# Editing an antibody against a Pseudomonas colicin immunity domain

The target is a colicin immunity domain-containing protein from Pseudomonas.

Target sequence: MNSPCVEYRDLMWKYLSGELSVLAFQMSYIDKFKGERRALDEDVFLLLDELFGDADAYTEDEGLLMEDSEFYLDEQRFKEKVKYVFDKLRLKTG

Starting antibody Fv, numbered sequentially along each chain: VH: EVQLQQSGAELVKPGASVKLSCTASGFDLYTSALHWVKQRPEQGLEWIGRIRPLYGTIKYDPKFQGKATITADTSSNTAYLQLSSLTSEDTAVYYCARGHHLHYWGQGTTLTVSS VL: DIVLTQSQKFMSTSVGDRVSVTCKASQNVKNFLAWYQQKPGQSPKALIYSADIRQSGVPDRFTGSGSGTDFTLTISNVQSEDLAEYFCQQSQIGLYTFGGGTKLEIK

Folding the sequences together gives this model.
């Protein structure tokens, strides 16, 4: 049985390694975090909560990106955050 | 632990400007969303805006465009709220809050604008 | 602007009771609804996010429900320390707005 850190880290790696598309990762991450009921370490929860907000703001709709670039994220920005969180979780599990 | 420590109470005159601070500990402000919220007894809670230093983005509620300026100094892990052209309507408690879902709040800073 | 209406400004209850605080949105906010508790003289404290997900450390007696436009915070087995004002808040499209608040008094 894997810890929550390992599970989220591995999901992020599937995206970063190219196994999951950005849209598949987005859907999987949002579903996983919304269903999360385990007691998480505070720092882990905060990393995952920030990324949840970023996943929610990710869009491929160029109209939305142009209308509100202060809110919506393209893949380049979203992936930057995913890599940051992955690295933080890796350090906590490694 | 996660803490947001806000600057002390301010008493200022109409027409002046003020800069309120919010210092984070227990997390890196650079990679976090940080919000400012205004509270007046009869007006409730009003969201002012959010800064995300990693992305270099700042979003304001339109009602605070031109009134509020949000900045951050990530080297000191501190966010700032500057309020300009102060009037009695700016008398309030101002909170900073962290996270996409505003999970942690500072203790608040009382601003009184009085002649 | 999305307006959140908490129609009950004041509620009074007794220890051990079950109470429900309601919040109605002027348009569909999906599940982007949160609940906060503010005790007298204190800053707000997060209780519920995404309509029904409890913040870590919040007692099981606090339950969020609803989606779209109609939301409820239910407090079961009310305790004396639950004396506070309760606010709903929406964050759809990254513009945050708050309900007007509901003050809960405990006899």
């Amino acid at each position: 049985m894997n810890s929550p850190c390992v599970e989220y880290r591995d999901l992020m790696w599937k995206y970063l390694s190219g196994e999951l598309s950005v849209l598949a990762f987005q859907m999987s991450y949002i579903d996983k975090f919304k269903g999360e009921r385990r007691a998480l370490d505070e720092d882990v929860f905060l990393l995952l909560d920030e990324l949840f907000g970023d996943a929610d703001a990710y869009t491929e709709d160029e109209g939305l990106l142009m209308e509100d670039s202060e809110f919506y994220l393209d893949e380049q920005r979203f992936k930057e955050k995913v890599k940051y969180v992955f690295d933080k979780l890796r350090l906590k599990t490694g | 632990e996660v803490q947001l420590q806000q600057s002390g109470a301010e008493l200022v005159k109409p027409g002046a400007s003020v800069k309120l601070s919010c210092t984070a500990s227990g997390f890196d402000l650079y990679t976090s969303a940080l919000h400012w919220v205004k509270q007046r007894p009869e007006q409730g809670l009003e969201w002012i805006g959010r800064i995300r230093p990693l992305y270099g983005t700042i979003k304001y509620d339109p009602k605070f465009q031109g009134k509020a300026t949000i900045t951050a100094d990530t080297s000191s892990n501190t966010a700032y709220l500057q309020l300009s052209s102060l009037t009695s309507e700016d008398t309030a408690v101002y909170y900073c809050a962290r996270g996409h879902h505003l999970h942690y709040w500072g203790q608040g800073t009382t601003l009184t604008v009085s002649s | 602007d999305i307006v959140l209406t908490q129609s009950q400004k004041f509620m009074s209850t007794s220890v051990g009771d079950r109470v429900s605080v309601t919040c109605k949105a002027s348009q569909n906010v999906k599940n982007f609804l949160a609940w906060y508790q503010q005790k007298p003289g204190q800053s707000p404290k997060a209780l519920i996010y995404s309509a029904d997900i409890r913040q870590s450390g919040v007692p099981d007696r606090f339950t969020g429900s609803g989606s779209g436009t109609d939301f409820t915070l239910t407090i079961s087995n009310v305790q004396s320390e639950d004396l506070a004002e309760y606010f709903c808040q929406q964050s759809q499209i990254g513009l945050y707005t708050f309900g007007g608040g509901t003050k809960l008094e405990i006899k």

All structures and effects of edits described here are computational predictions, not measurements.

## 1. What do heavy-chain R52E, Y55R and T57V do alongside light-chain S50A?

Prediction: A large loss of predicted affinity, so the starting antibody remains the reference, the best design so far.

Originally, heavy-chain R52 hydrogen-bonds to the backbone of target E70 and F71, Y55 engages target D54, L73 and R77, and T57 rests on target E70. Light-chain S50 only grazes target F52. The edited antibody cannot be placed reliably, so its contacts are unknown. Reversing a charge near target E70 may cause repulsion, but no edit can be singled out.

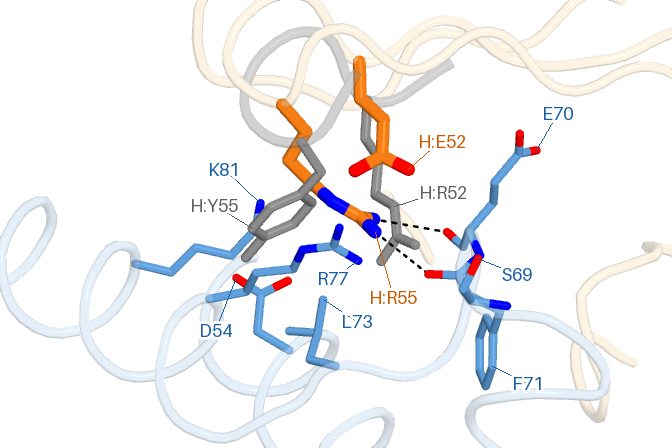
Heavy-chain Y55R and R52E near target D54, E70, F71 and R77, with old side chains gray, new ones orange and target residues blue. The close-ups each come from a single predicted structure, whose polar contacts are dashed; only those that persist from model to model count as bonds in the text.

## 2. What happens with light-chain I53F?

Prediction: Modelled affinity rises, and this design becomes the reference.

In CDR-L2, the isoleucine lies against target K34, whereas phenylalanine meets target E36 and R37. Charged residues have hydrocarbon stems, and a broad ring may cover these better than a small branched side chain does.

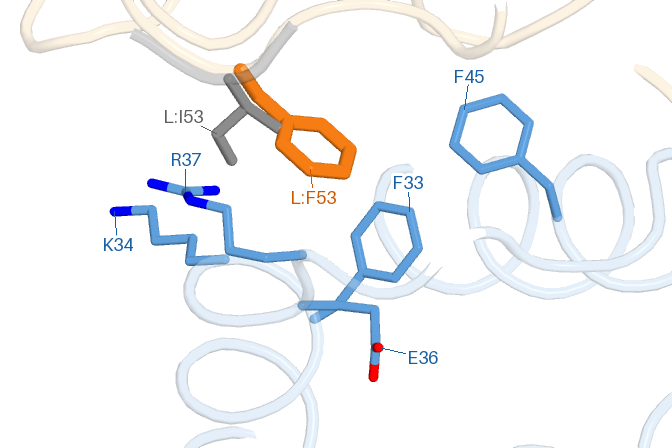
Light-chain I53F beside target K34, E36 and R37.

## 3. How does heavy-chain H101G fare?

Prediction: Computed affinity is about the same, and the edit is not kept.

This CDR-H3 histidine hydrogen-bonds to target D49 and touches target F52. Glycine gives up the F52 contact but bonds to D49 through its backbone, which suggests that the histidine ring is dispensable.

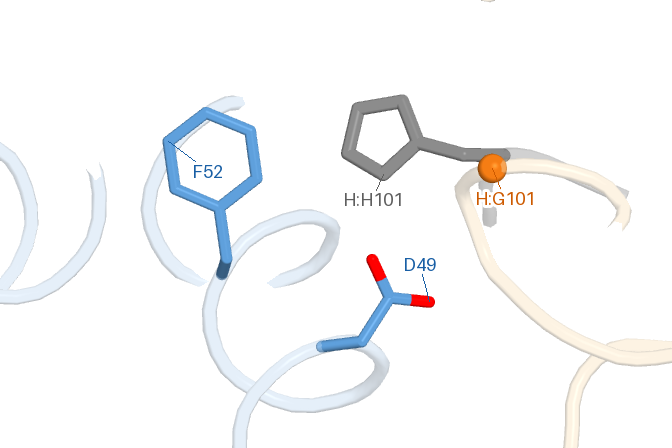
Heavy-chain H101G with target D49 and F52.

## 4. What does heavy-chain T31G change?

Prediction: A predicted gain, which carries G31 into the reference.

Threonine in CDR-H1 touches and hydrogen-bonds to target Y84. Glycine keeps only the backbone hydrogen bond to target K81, yet other heavy-chain residues gain contacts: D28 forms a salt bridge with target K88, L54 reaches target Y84, and Y55 meets target K81. Removing the side chain may let the loops settle closer to this target helix.

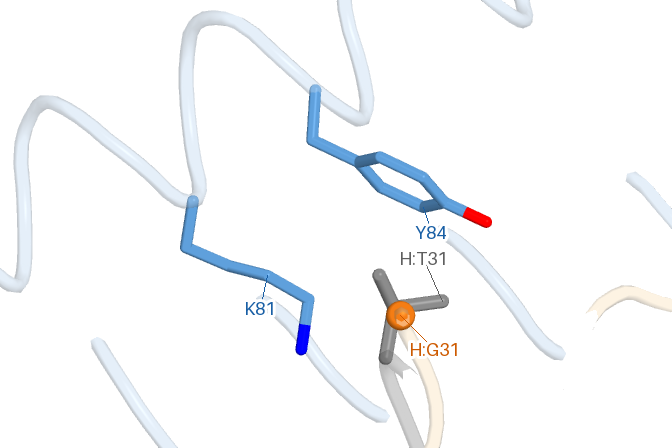
Heavy-chain T31G next to target K81 and Y84.

## 5. What follows from heavy-chain G31Q?

Prediction: Expected affinity falls sharply, and the reference keeps glycine.

Glutamine retains the backbone bond to target K81 and adds contact with target Y84. However, the contacts that heavy-chain D28, L54 and Y55 gain in design 4 disappear. A side chain here seems to make its own contact at its neighbours' expense.

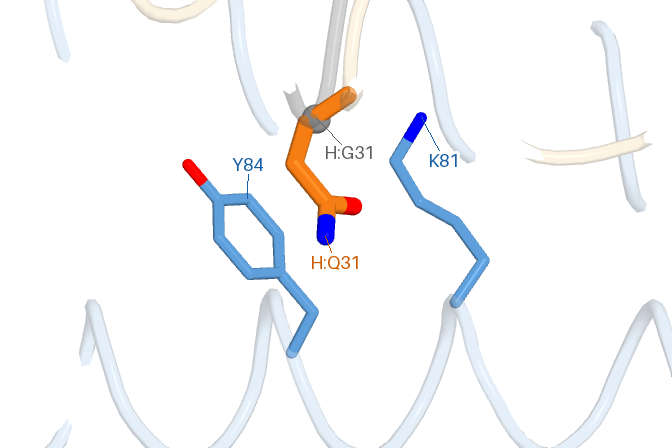
Heavy-chain G31Q with target K81 and Y84.

## 6. What is the effect of heavy-chain Y55M?

Prediction: Little change in modelled affinity, so tyrosine stays.

Methionine covers the same target residues from CDR-H2, namely D54, L73, R77 and K81, but loses the hydrogen bonds to D54 and R77. Packing may be this position's main job, although gains elsewhere, including a salt bridge from heavy-chain R98 to target E50, could mask a cost.

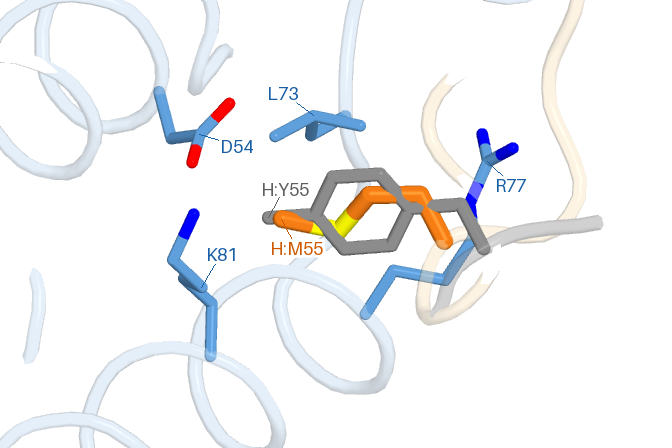
Heavy-chain Y55M among target D54, L73, R77 and K81.

## 7. How does heavy-chain D28Y compare?

Prediction: A predicted loss, and the edit is dropped.

The CDR-H1 aspartate forms a salt bridge with target K88. Tyrosine still lies against that lysine but offers no opposite charge, so the charge pairing appears to be worth more than simple contact.

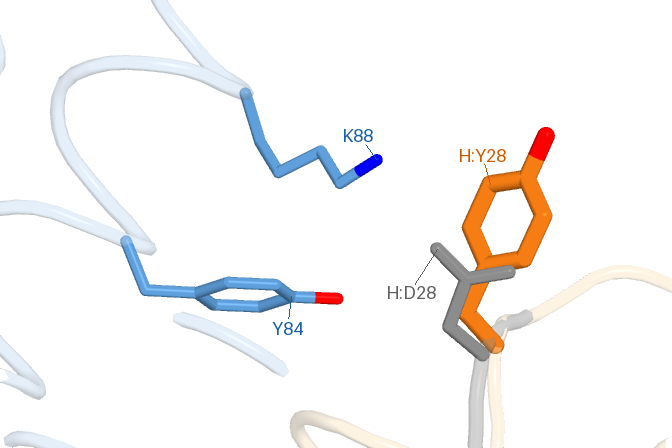
Heavy-chain D28Y near target Y84 and K88.

## 8. What does heavy-chain H101I do?

Prediction: Computed affinity holds roughly level, leaving the reference unchanged.

Isoleucine keeps the backbone hydrogen bond to target D49, while histidine's side-chain bond and its packing against target D49 and F52 go. Heavy-chain R98 gains a salt bridge to target E50. As in design 3, the histidine side chain looks replaceable.

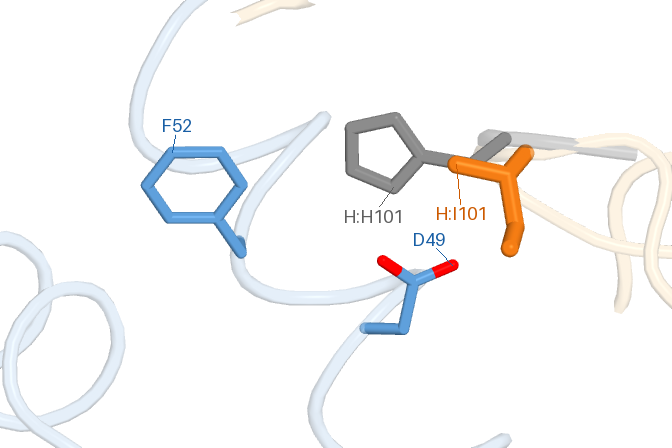
Heavy-chain H101I beside target D49 and F52.

## 9. What comes of heavy-chain G99E?

Prediction: Modelled affinity falls, so glycine remains.

This CDR-H3 glycine just brushes target D49 and E50. Glutamate gains contact with target L46 but brings a negative charge close to both acidic residues. Repulsion probably outweighs the added packing.

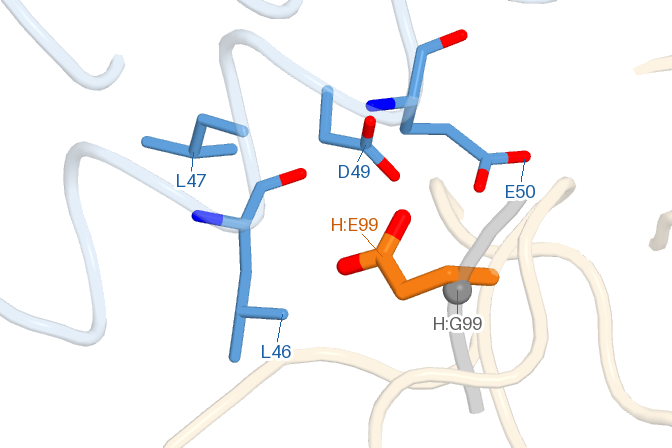
Heavy-chain G99E near target L46, D49 and E50.

## 10. How do heavy-chain G31F, L54A and T57S combine with light-chain I93F?

Prediction: Together they give a predicted loss, and none is kept.

Heavy-chain F31 adds packing against target K81 and Y84, while A54 trades leucine's contacts with target E80 and Y84 for a backbone bond to target R77. Heavy-chain S57 still touches target E70, and light-chain position 93 remains peripheral. The salt bridge from heavy-chain D28 to target K88 disappears, as in design 5. Bulk at position 31 is a plausible cause, but this design does not isolate it.

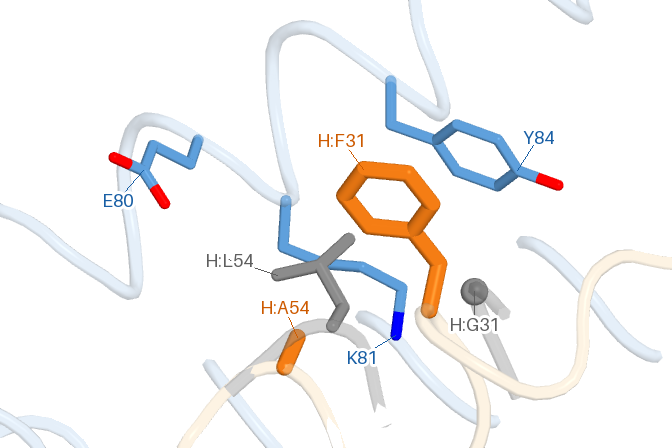
Heavy-chain G31F and L54A with target E80, K81 and Y84.

## 11. What happens with heavy-chain G31L?

Prediction: Expected affinity falls, and the reference stands.

Leucine preserves the backbone bond to target K81 and touches target Y84. Meanwhile, heavy-chain Y55, H101 and H103 lose packing against target K81, D49 and L46, respectively. Filling this space again appears to disturb the wider fit.

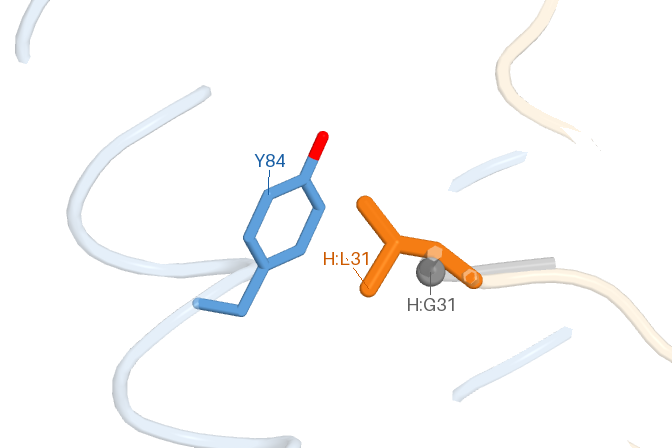
Heavy-chain G31L beside target Y84.

## 12. How does heavy-chain Y55K fare?

Prediction: The predicted loss is large, and tyrosine is retained.

Tyrosine sits against target D54, L73, R77 and K81, but with lysine no dependable model of the complex emerges. A positive charge may be unwelcome beside R77 and K81. That would fit both the tolerance of neutral methionine and the loss in design 1, which includes arginine here.

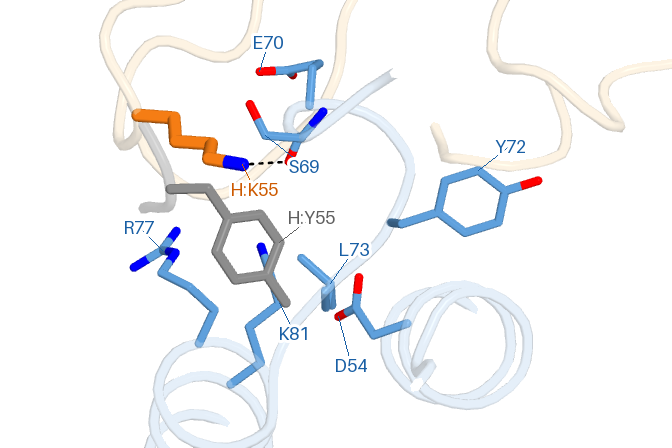
Heavy-chain Y55K near target D54, L73, R77 and K81.

## 13. What does heavy-chain H100R change?

Prediction: Computed affinity rises, making this the new reference.

The CDR-H3 histidine contacts target D49 and G53. Arginine, longer and reliably positive, forms a salt bridge with D49 and lies against target F52 and G53. Heavy-chain R50 and R52 also gain salt bridges, to target E70 and E50 respectively. Better charge pairing across this acidic surface probably outweighs heavy-chain H101's lost contacts with target D49.

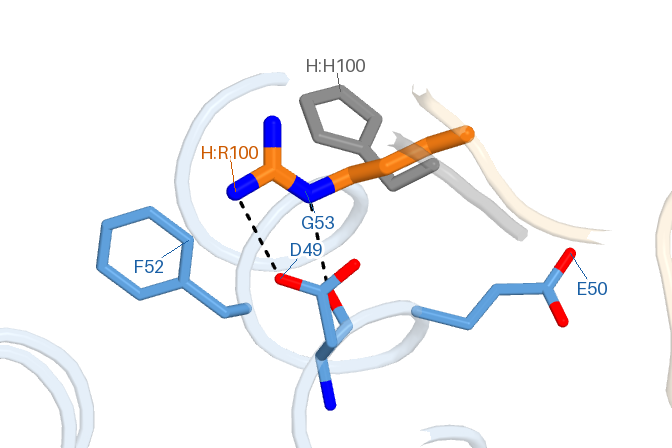
Heavy-chain H100R with target D49, E50, F52 and G53.

## 14. What follows from heavy-chain R100A?

Prediction: A loss of modelled affinity, so arginine stays.

Alanine hardly reaches target D49, E50 and G53, giving up the arginine's salt bridge and packing. Heavy-chain R52 also switches its salt bridge from target E50 to E70. The result supports a role for length, charge or both at position 100.

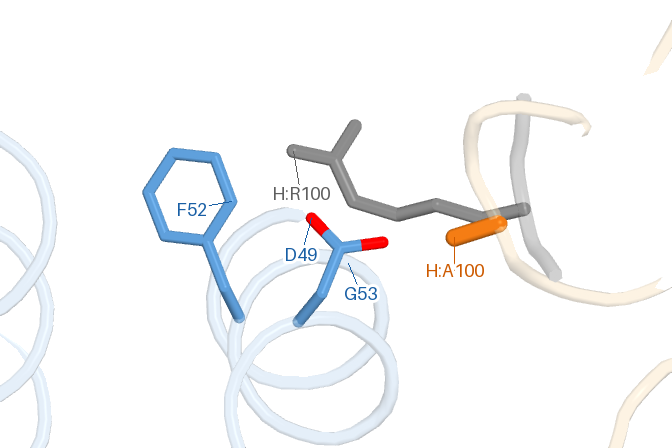
Heavy-chain R100A near target D49, F52 and G53.

## 15. What is the effect of heavy-chain R52G?

Prediction: Expected affinity falls steeply, and the edit is discarded.

In the reference, this CDR-H2 arginine bridges to target E50 and D54, despite the nearby positive charge of target K81. Glycine makes no lasting contact, and heavy-chain G31 and A33 lose their backbone bonds to target K81 and E50. The arginine may therefore help anchor the neighbouring loop as well as its own.

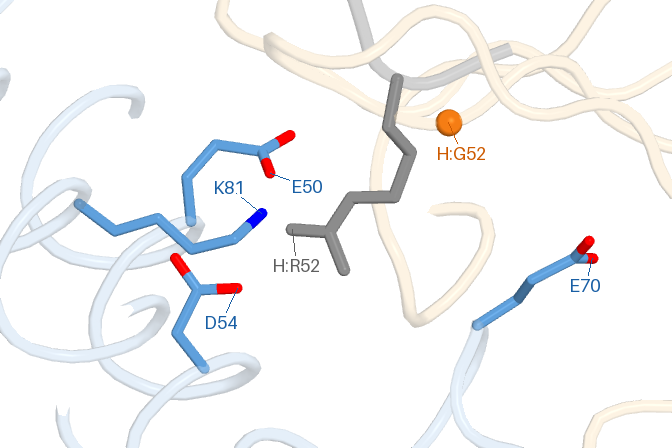
Heavy-chain R52G among target E50, D54, E70 and K81.

## 16. What does heavy-chain G31L do with heavy-chain R100 in place?

Prediction: A large predicted loss, and glycine is kept.

Leucine retains the backbone bond and presses against target K81, Y84 and K88, while heavy-chain R52 loses its salt bridge to target E50. That bridge arrives only with design 13, which may explain why the same edit costs more here than in design 11.

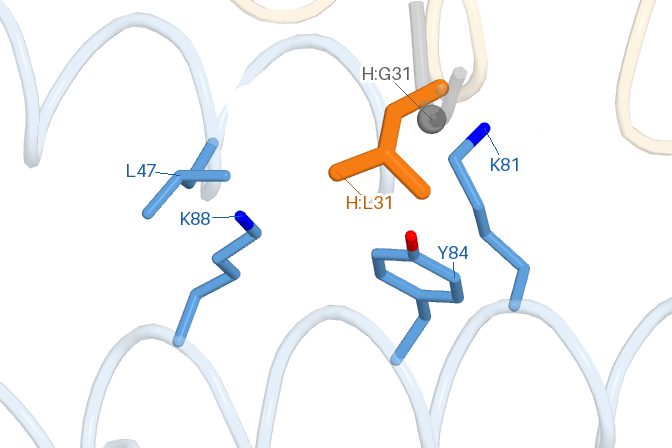
Heavy-chain G31L with target L47, K81, Y84 and K88.

## 17. How does heavy-chain L54M compare?

Prediction: Modelled affinity scarcely moves, and the reference keeps leucine.

Both side chains rest on target E80 and K81, and methionine also reaches target Y84. Next door, heavy-chain Y55 swaps its hydrogen bond to target D54 for one to the backbone of target R77. These similarly sized hydrophobic residues seem to serve equally well.

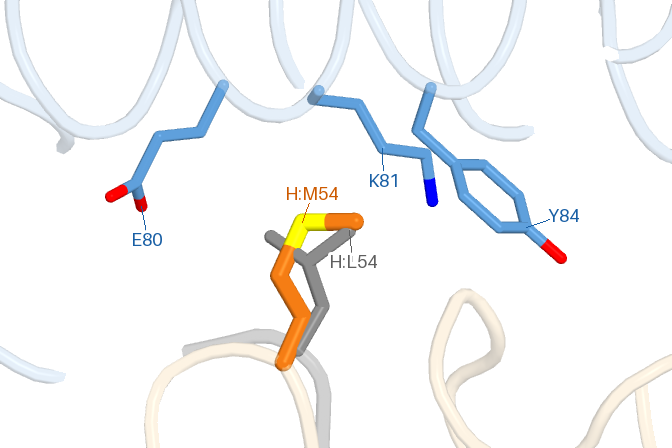
Heavy-chain L54M beside target E80, K81 and Y84.

## 18. What do heavy-chain L54F, Y55F and H101Y do alongside light-chain Q92K?

Prediction: Computed affinity rises, and all four edits enter the reference.

Heavy-chain F54 adds target Y84 to leucine's contacts with target E80 and K81. Heavy-chain F55 lets go of target D54 but stays against target L73, R77 and K81.

Two previously unengaged positions join in. Heavy-chain Y101 touches target F52 and hydrogen-bonds to target D56, and light-chain K92 makes a backbone hydrogen bond to target Y72. Heavy-chain R98 also gains salt bridges to target D49 and E50. Aromatic packing and polar contacts may both help, but the edits' contributions cannot be separated.

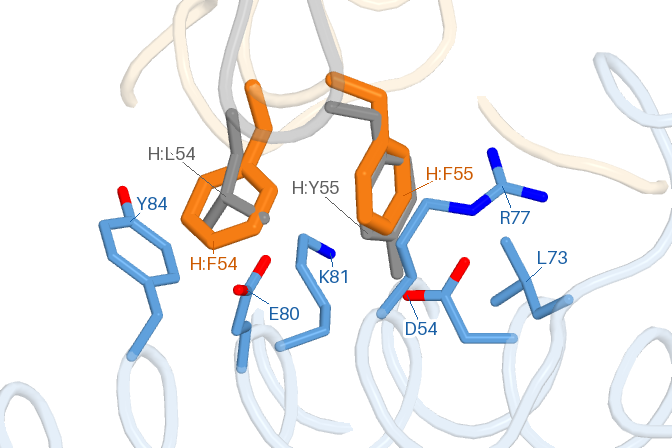
Heavy-chain Y55F and L54F near target D54, L73, R77, E80, K81 and Y84.

## The best design

Design 18 is the best overall, with a large predicted gain over the start. It carries heavy-chain T31G, L54F, Y55F, H100R and H101Y, plus light-chain I53F and Q92K.

Final sequence: VH: EVQLQQSGAELVKPGASVKLSCTASGFDLYGSALHWVKQRPEQGLEWIGRIRPFFGTIKYDPKFQGKATITADTSSNTAYLQLSSLTSEDTAVYYCARGRYLHYWGQGTTLTVSS VL: DIVLTQSQKFMSTSVGDRVSVTCKASQNVKNFLAWYQQKPGQSPKALIYSADFRQSGVPDRFTGSGSGTDFTLTISNVQSEDLAEYFCQQSKIGLYTFGGGTKLEIK

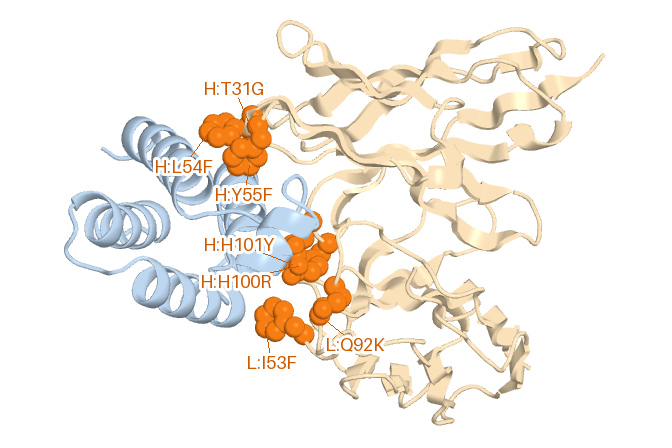
The whole final complex, with the target pale blue, the antibody pale orange and side chains that differ from the start as orange spheres.

## What this target wants from a binder

The predictions favor positive side chains facing the target's acidic residues. In the final model, heavy-chain R52 pairs with target E50 and D54, R98 with target D49 and E50, R50 with target E70, and K59 with target D68. Of these, only R52 is edited alone, and removing its side chain is very costly. Arginine is also favored at heavy-chain 100, although it ends up against target G53, D56 and F71 without its earlier salt bridge. Opposite target K88 the preference reverses, toward an acidic heavy-chain D28.

Along the target helix running through R77, K81 and Y84, the predictions favor glycine at heavy-chain 31 and sizeable, uncharged side chains at heavy-chain 54 and 55. Phenylalanine is preferred to isoleucine at light-chain 53, near target K34. Heavy-chain 101 is permissive, and tyrosine there is supported only as part of a combination.

The changes to avoid, by these predictions, are a side chain at heavy-chain 31, a positive charge at heavy-chain 55, a negative charge at heavy-chain 99, and trimming away heavy-chain R52 or R100.